Editing a minibinder against a flavin reductase like domain protein

The binder covered a mixed surface on its target, a flavin reductase like domain protein. Strands contributed aromatic and aliphatic side chains, and the neighbouring helices and loops added serines, threonines and several positive charges.

Target sequence: MKEHFDLTPQRLRHVLGHFVSGLTVITAATDNGPAGFTCQSFSSLSLDPALVTFSPARSSSTWPQLRNAGRFTVNILPAEHQHLAAQFARSGTDKFAGVDYSTSPLGNPVLDQALAWVDCELHKEYDGGDHTIVVGSVRALGAREGAEPLLFFKGNYFEGVESRANRLEKVA

Starting binder, 70 residues: SSEADEIVDMMLRAYGMSDEELLEAFKKGELDEFFEVFGFELLAVAPDAKNIKELKEALEEALREQRRRQ

Folding the sequences together gives this model.
Amino acid sequence: MKEHFDLTPQRLRHVLGHFVSGLTVITAATDNGPAGFTCQSFSSLSLDPALVTFSPARSSSTWPQLRNAGRFTVNILPAEHQHLAAQFARSGTDKFAGVDYSTSPLGNPVLDQALAWVDCELHKEYDGGDHTIVVGSVRALGAREGAEPLLFFKGNYFEGVESRANRLEKVA
Amino acid sequence: SSEADEIVDMMLRAYGMSDEELLEAFKKGELDEFFEVFGFELLAVAPDAKNIKELKEALEEALREQRRRQ
């Protein structure tokens, strides 16, 4: 019973990680070139008006650049592309190195590998504690038929997909 | 196998790195967003880790310290 009141970040992540999600990369064209970051907290929000939401950390060095641009694309990642999720979470590197992308109607990078993409204008940003709640107004979107999603489950975005594949090839 | 071992193994697979490459990336501060996105605090207590064993020990100690604050 004592653990029910343990609200450490680790306990929160452990319990909350039982809710499976996809993974996204949020991208934009900025004054300093293309920018992007990996985001787990993406969700639909409204059908009319068409809105989506995600929650960047206030400590993010990348989100302020996208906020300043005022528009961005959400790239929903496909199965077997966990490298993209890791690459866009690696600070201080050229996150776009070796990444093929095109340009969205609003001028944002759209990763060629994306399962689906949602092109947005920044609508609002609300307080969310150590994060903010960003709402994007959807202006365009697209999807690839037949592709499977990259999944994030129990804090291990590669465990749900990569562990099973590695078990078949690399039983150690 | 500790939580630290699982975290390090996940990172090695995610980035396709050797132990040494992972430690170097950590020392350069390149993994801050990874920890933020995937649920782990940055290991500020291990800026001087010399090898993967020391990094694992520092991560494990940080996790124990967070649990004790409850």

All structures and effects on binding described here were computed, not measured.

At the start, the binder's third helix made most of the contacts. Its Glu30 and Glu33 formed salt bridges with target Arg90 and Lys95, while its Phe38 lay against target Leu23, Phe152 and Tyr157. Each trial edited the working design, meaning the best one so far, and was compared with it.

1. Glu41→Thr changed a third-helix residue that only grazed target Pro9 and Arg13. The interface after this edit was predicted to be less stable. The binder could not be placed with confidence, and the edit was dropped. Threonine branches close to the backbone, which may have strained the helix, but the faint original contacts did not explain the loss.

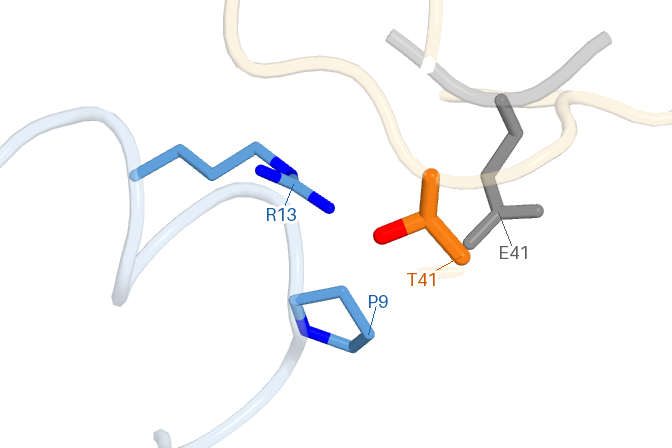
Glu41→Thr near target Pro9 and Arg13, with the old side chain gray, the new one orange and target residues blue. These views use one predicted model apiece and draw its polar contacts as dashes; the text goes by what most predictions agree on, which may be fewer bonds.

2. Glu36→Lys and Gln66→Asp were made together. Binder Glu36 had rested on target Ala57, and Gln66, in the fourth helix, had packed against and hydrogen-bonded to target Gln10. Predicted affinity was about level with the working design. Lys36 merely brushed target Ser59 and Ser60, while Asp66 formed a salt bridge with target Arg13. Packing against target Thr8, Ser91 and Tyr157 was lost elsewhere, perhaps offsetting the new charge pair. Neither edit was kept.

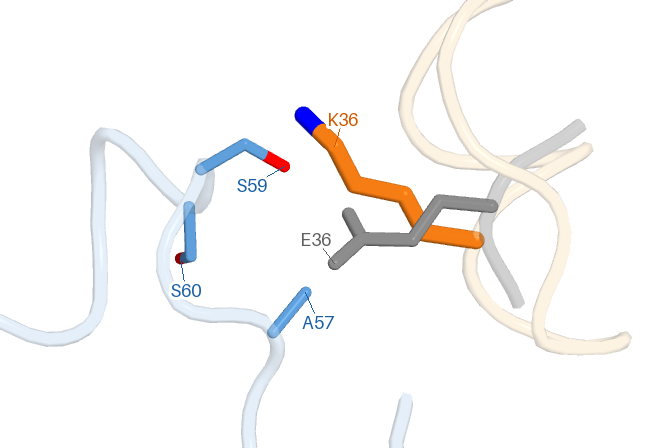
Glu36→Lys with target Ala57, Ser59 and Ser60.

3. Ala25→Asn altered a second-helix residue in marginal contact with target Arg90. Modelled binding was worse. No reliable complex emerged, and alanine stayed. Asparagine suits helices less well than alanine, so the cost may have lain in the binder's own fold.

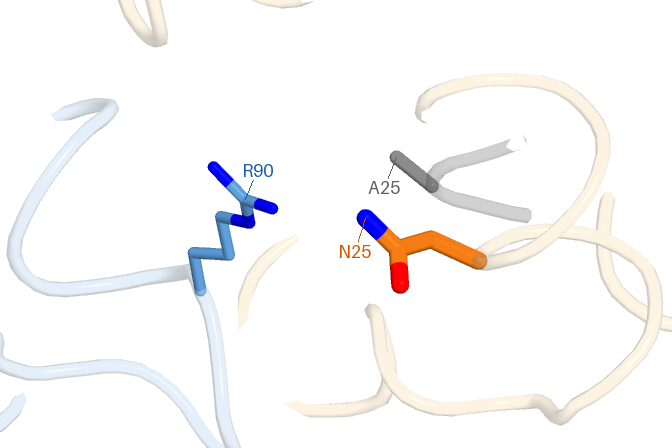
Ala25→Asn near target Arg90.

4. Glu41→Met returned to the binder position at the edge of target Pro9 and Arg13. The modelled interface was plausibly as stable as before. The binder shifted, and Met41 packed on target Gly17, Phe152 and Phe153, a reasonable setting for a flexible nonpolar chain. Binder Met10 reached target Tyr157, Met17 reached target Arg90, and Glu36 hydrogen-bonded to target Ser59. However, binder Gly39 lost its backbone hydrogen bond to target Arg13, and Gln70 left target Thr8. Gains and losses apparently balanced, and the edit was not adopted.

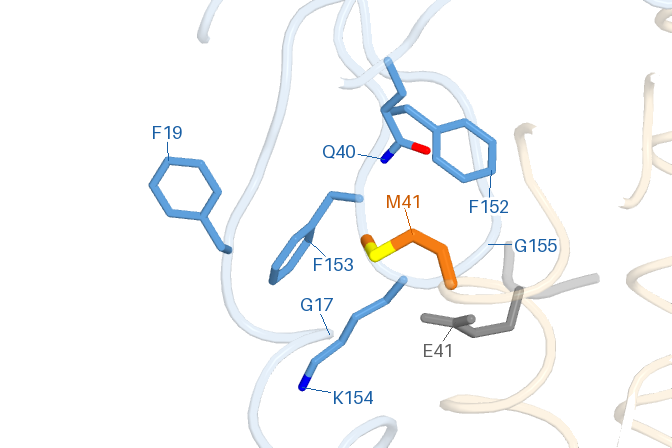
Glu41→Met with target Gly17, Phe152 and Phe153, the old binder laid onto the new pose.

5. Ala14→Gly removed a first-helix methyl group that packed on target Tyr157. The binder was predicted to lose affinity relative to the working design. Its position on the target became uncertain, and the edit was discarded. Glycine probably both gave up a small hydrophobic contact and loosened the helix.

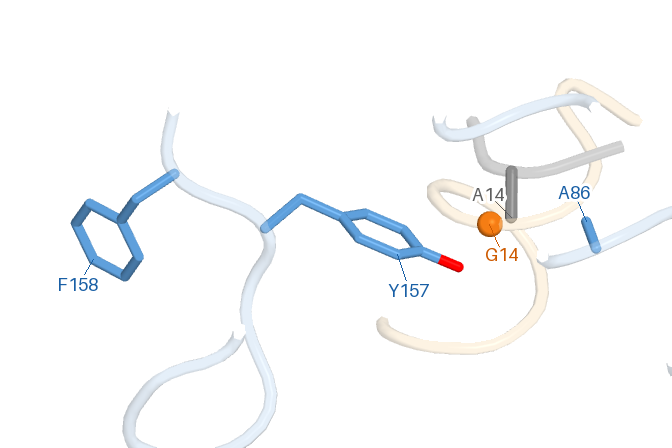
Ala14→Gly with target Ala86, Tyr157 and Phe158.

6. Glu33→Gln, Phe34→Val, Glu36→Ser and Glu41→Asp all fell in the third helix. Binder Glu33 had paired with target Lys95, hydrogen-bonded to Thr62 and Ser91, and packed on Ala89 and Ser91. Binder Phe34 had shared a backbone hydrogen bond with target Ala89, Glu36 had touched target Ala57, and Glu41 had grazed target Pro9 and Arg13. Binding was computed to be worse. There was no dependable pose, and the set was dropped. Neutral glutamine cannot form the salt bridge, a possible cause, though no single edit could be blamed.

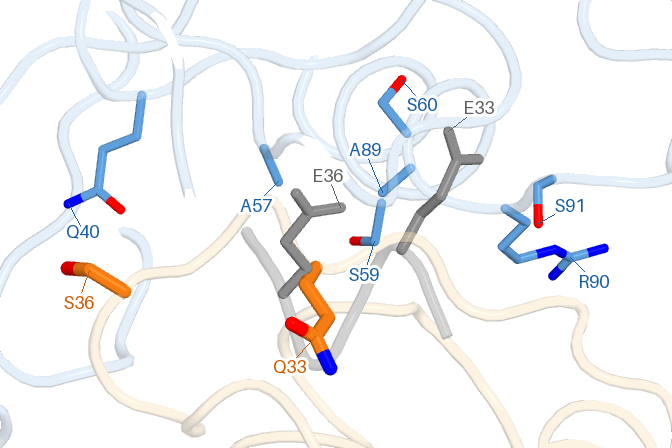
Glu33→Gln and Glu36→Ser with target Ala57, Ser59, Ala89 and Ser91.

7. Ala14→Lys put a long, charged side chain where the binder's alanine had met target Tyr157. The predicted interface was less stable. The binder found no well-defined placement, and alanine was retained. Taken with the glycine result, this suggested a snug site that suited a small nonpolar group.

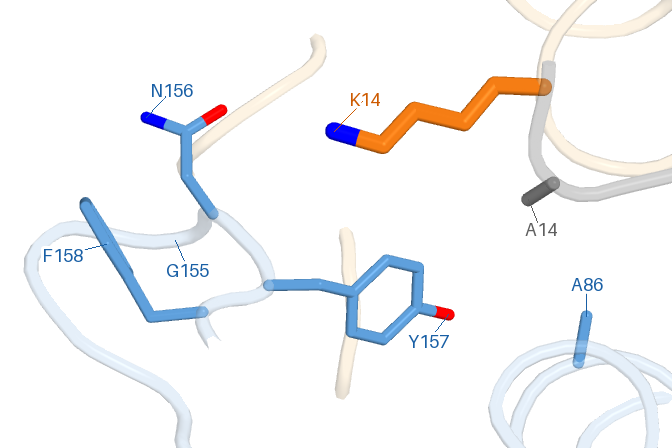
Ala14→Lys with target Ala86, Asn156 and Tyr157.

8. Phe34→Met and Phe40→Leu replaced two aromatic residues of the third helix. The first had bonded through its backbone to target Ala89, and the second had only skimmed target Arg13. Expected affinity fell below that of the working design. The complex could not be modelled confidently, so both edits were set aside. Methionine can make the same backbone bond, so the contacts offered little explanation; one or both rings may have supported the binder's shape.

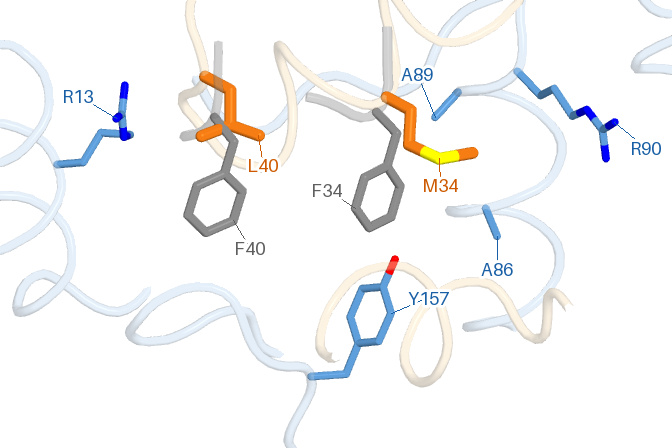
Phe34→Met and Phe40→Leu with target Arg13, Ala89 and Arg90.

9. Ala14→Asn, Tyr15→Asp, Gly39→Ala and Phe40→Gly changed two patches at once. Binder Ala14 had touched target Tyr157, while Tyr15 had packed on target Ala86 and Arg90 and hydrogen-bonded to the Ala86 backbone. Binder Gly39 had made a backbone hydrogen bond to target Arg13, which Phe40 grazed. Predicted binding was worse. No trustworthy pose remained, and nothing was kept. Short, polar aspartate seemed a poor substitute for tyrosine's ring and reach, but any of the edits could have contributed.

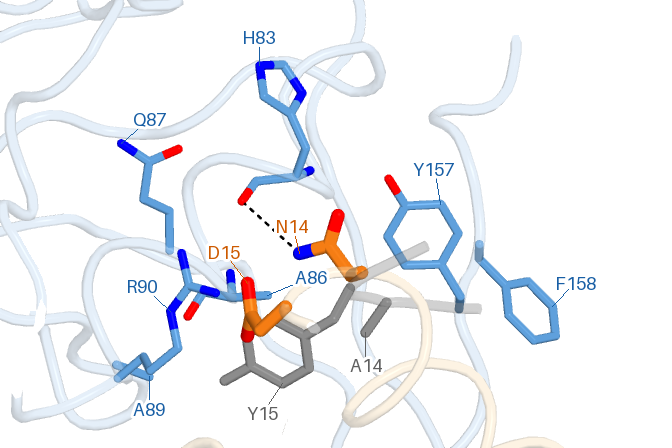
Tyr15→Asp and Ala14→Asn with target Ala86, Arg90 and Tyr157.

10. Phe40→Pro alone replaced the binder ring that lay loosely beside target Arg13. The interface was predicted to be far more stable, and this became the working design. The binder shifted, and Pro40 packed on target Arg13. Binder Met10, Met17 and Glu36 gained the same contacts as in trial 4. The Gly39 bond and Gln70 contact were again lost, as was a hydrogen bond from binder Glu33 to target Ser91. Since those gains had not been enough in trial 4, proline itself probably mattered. Its ring restricts the backbone and may have fixed this stretch in a shape that fitted the target.

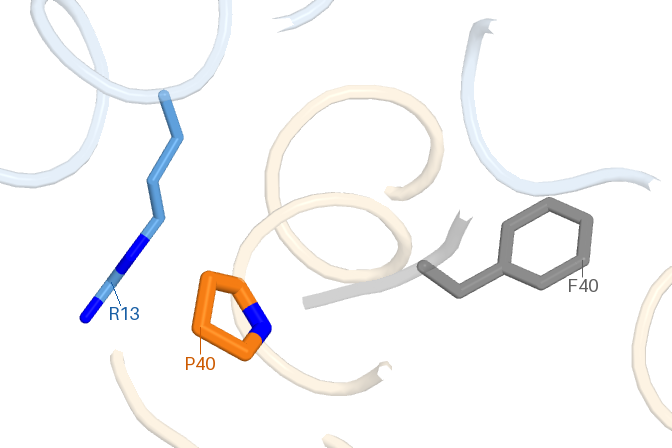
Phe40→Pro with target Arg13, the old binder laid onto the new pose.

11. Phe35→Leu, Glu41→Asp, Asn51→Asp and Arg69→Asn came as a set. Only binder Glu41 had steady contacts, now hydrogen-bonding to target Gln40 and packing on Phe152. The binder was predicted to lose affinity against the working design. Asp41 preserved both contacts, and the other three positions still made none. Binder Glu33 regained a hydrogen bond to target Ser91 but lost its backbone bond and packing there, along with its bond to target Thr62. The effect may therefore have been indirect. The set was rejected.

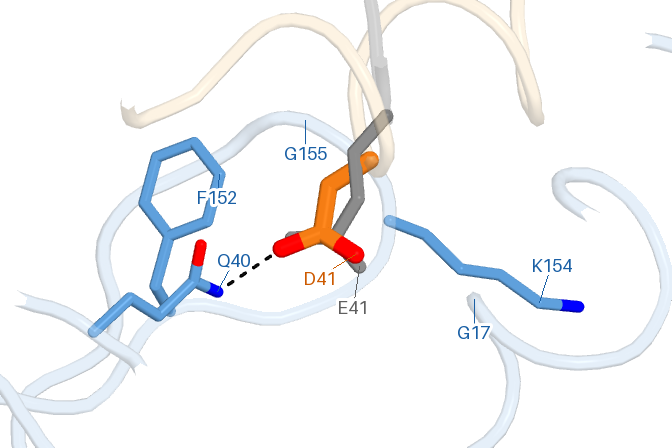
Glu41→Asp with target Gln40 and Phe152.

12. Glu6→Arg changed a first-helix residue with no lasting target contact, and Val37→Ile enlarged a third-helix residue resting on target Thr38. Modelled binding was better, and both edits were carried forward. Arg6 hydrogen-bonded to the backbone of target Gly155, while Ile37 kept Thr38 and also reached target Ala89. Arginine's long reach and isoleucine's extra carbon could each have helped, but they were not tested separately.

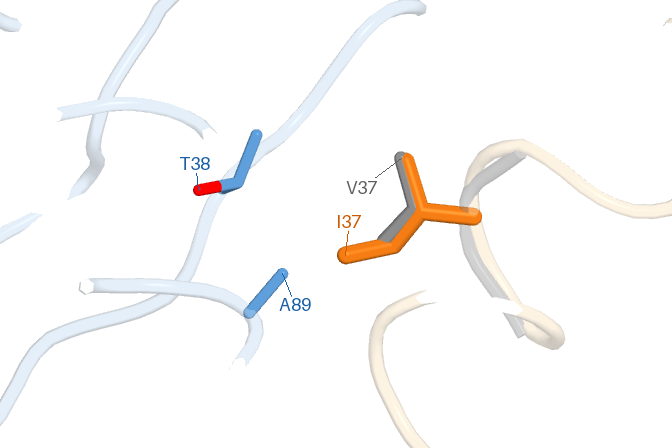
Val37→Ile with target Thr38 and Ala89.

13. Phe35→Leu and Glu41→Asp were combined with Ala62→Ile and Arg67→Ile in the fourth helix. Again only binder Glu41 had steady contacts, with target Gln40 and Phe152. The modelled interface was plausibly more stable, and all four edits entered the working design. Asp41 held the same partners, and the others made no steady contact. Binder Glu30 traded packing on target Thr93 for Ser91, while Glu33 gained a hydrogen bond to target Ser91 but lost its backbone bond there and its bond to target Thr62. These exchanges did not explain the gain. The first two edits had also appeared in trial 11, so their companions or the changed background probably made the difference.

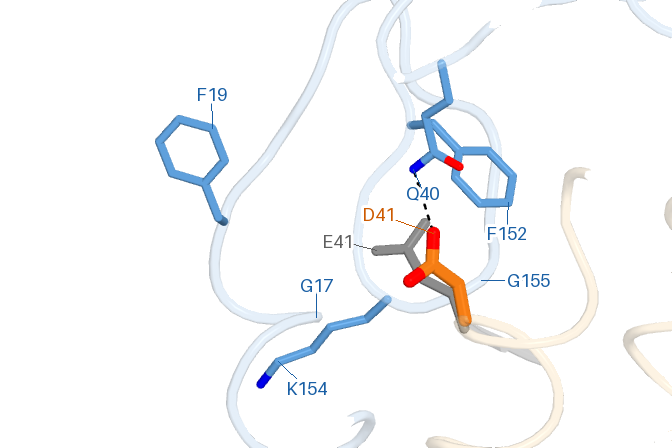
Glu41→Asp with target Gly17, Gln40 and Phe152.

14. Glu33→Phe replaced the binder residue that paired with target Lys95, hydrogen-bonded to Ser91 and packed on Ala89. The predicted loss in affinity was large. Phe33 packed on target Phe37 and Ala89 but made neither polar contact. Farther away, binder Arg6 lost target Gly155 and Asn156, and Met10 also left Asn156. Hydrophobic packing apparently could not replace the charged anchor, and glutamate stayed.

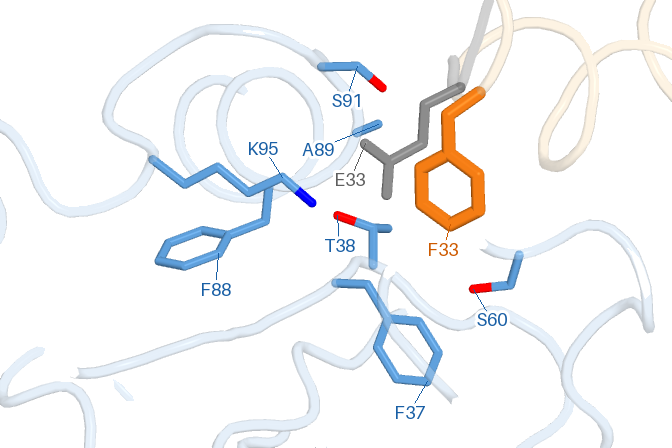
Glu33→Phe with target Phe37, Ala89, Ser91 and Lys95.

15. Arg6→Ile, Leu31→Ile, Glu33→Met and Leu43→Ala were made together. Binder Arg6 had engaged target Gly155 and Asn156, Leu31 had brushed target Arg90, Glu33 had held target Ala89, Ser91 and Lys95, and Leu43 had packed on target Arg13. Binding was predicted to be far worse. No convincing complex formed, and the set was dropped. Removing two polar anchors and trimming a packing residue was a likely cause, though their shares were unknown.

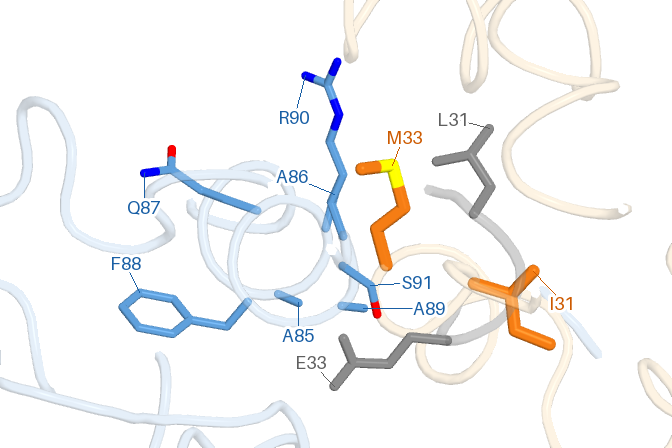
Glu33→Met and Leu31→Ile with target Ala89, Arg90 and Ser91, the variant laid onto the earlier design's pose.

The best design overall came from trial 13. It carried Glu6→Arg, Phe35→Leu, Val37→Ile, Phe40→Pro, Glu41→Asp, Ala62→Ile and Arg67→Ile. Its interface was modelled with confidence, and its predicted binding was far better than the starting binder's.

Final sequence: SSEADRIVDMMLRAYGMSDEELLEAFKKGELDEFLEIFGPDLLAVAPDAKNIKELKEALEEILREQIRRQ

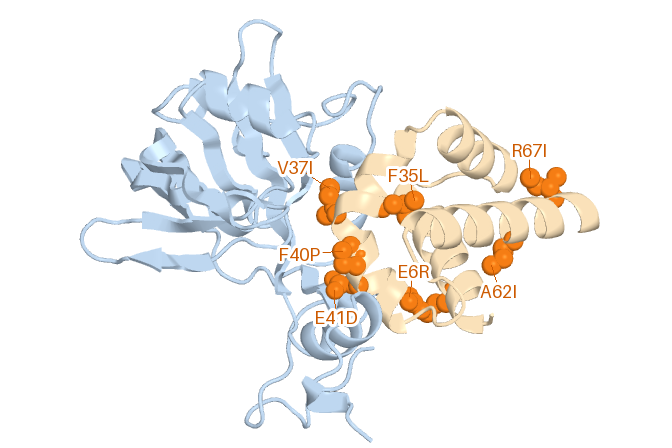
The final complex, with the target pale blue, the binder pale orange and side chains that differ from the start as orange spheres.

For this target, the predictions favored acidic side chains at binder positions 30 and 33, facing target Arg90 and Lys95, with the clearest evidence for Glu33. They favored proline at binder position 40, which joined Leu43 and Ala44 against target Arg13. The best design also placed aromatic Phe38 on target Leu23, Thr38 and Phe152, and Tyr15 on target Ala86 and Arg90. Binder Arg6 and Ile37 were favored as a pair, reaching the target's Gly155 backbone and its Thr38 and Ala89 respectively. Either glutamate or aspartate at binder position 41 could bond to target Gln40. The predictions argued against removing the charge at binder position 33, replacing Ala14 with glycine or lysine, and, in the starting design, putting asparagine at 25 or threonine at 41.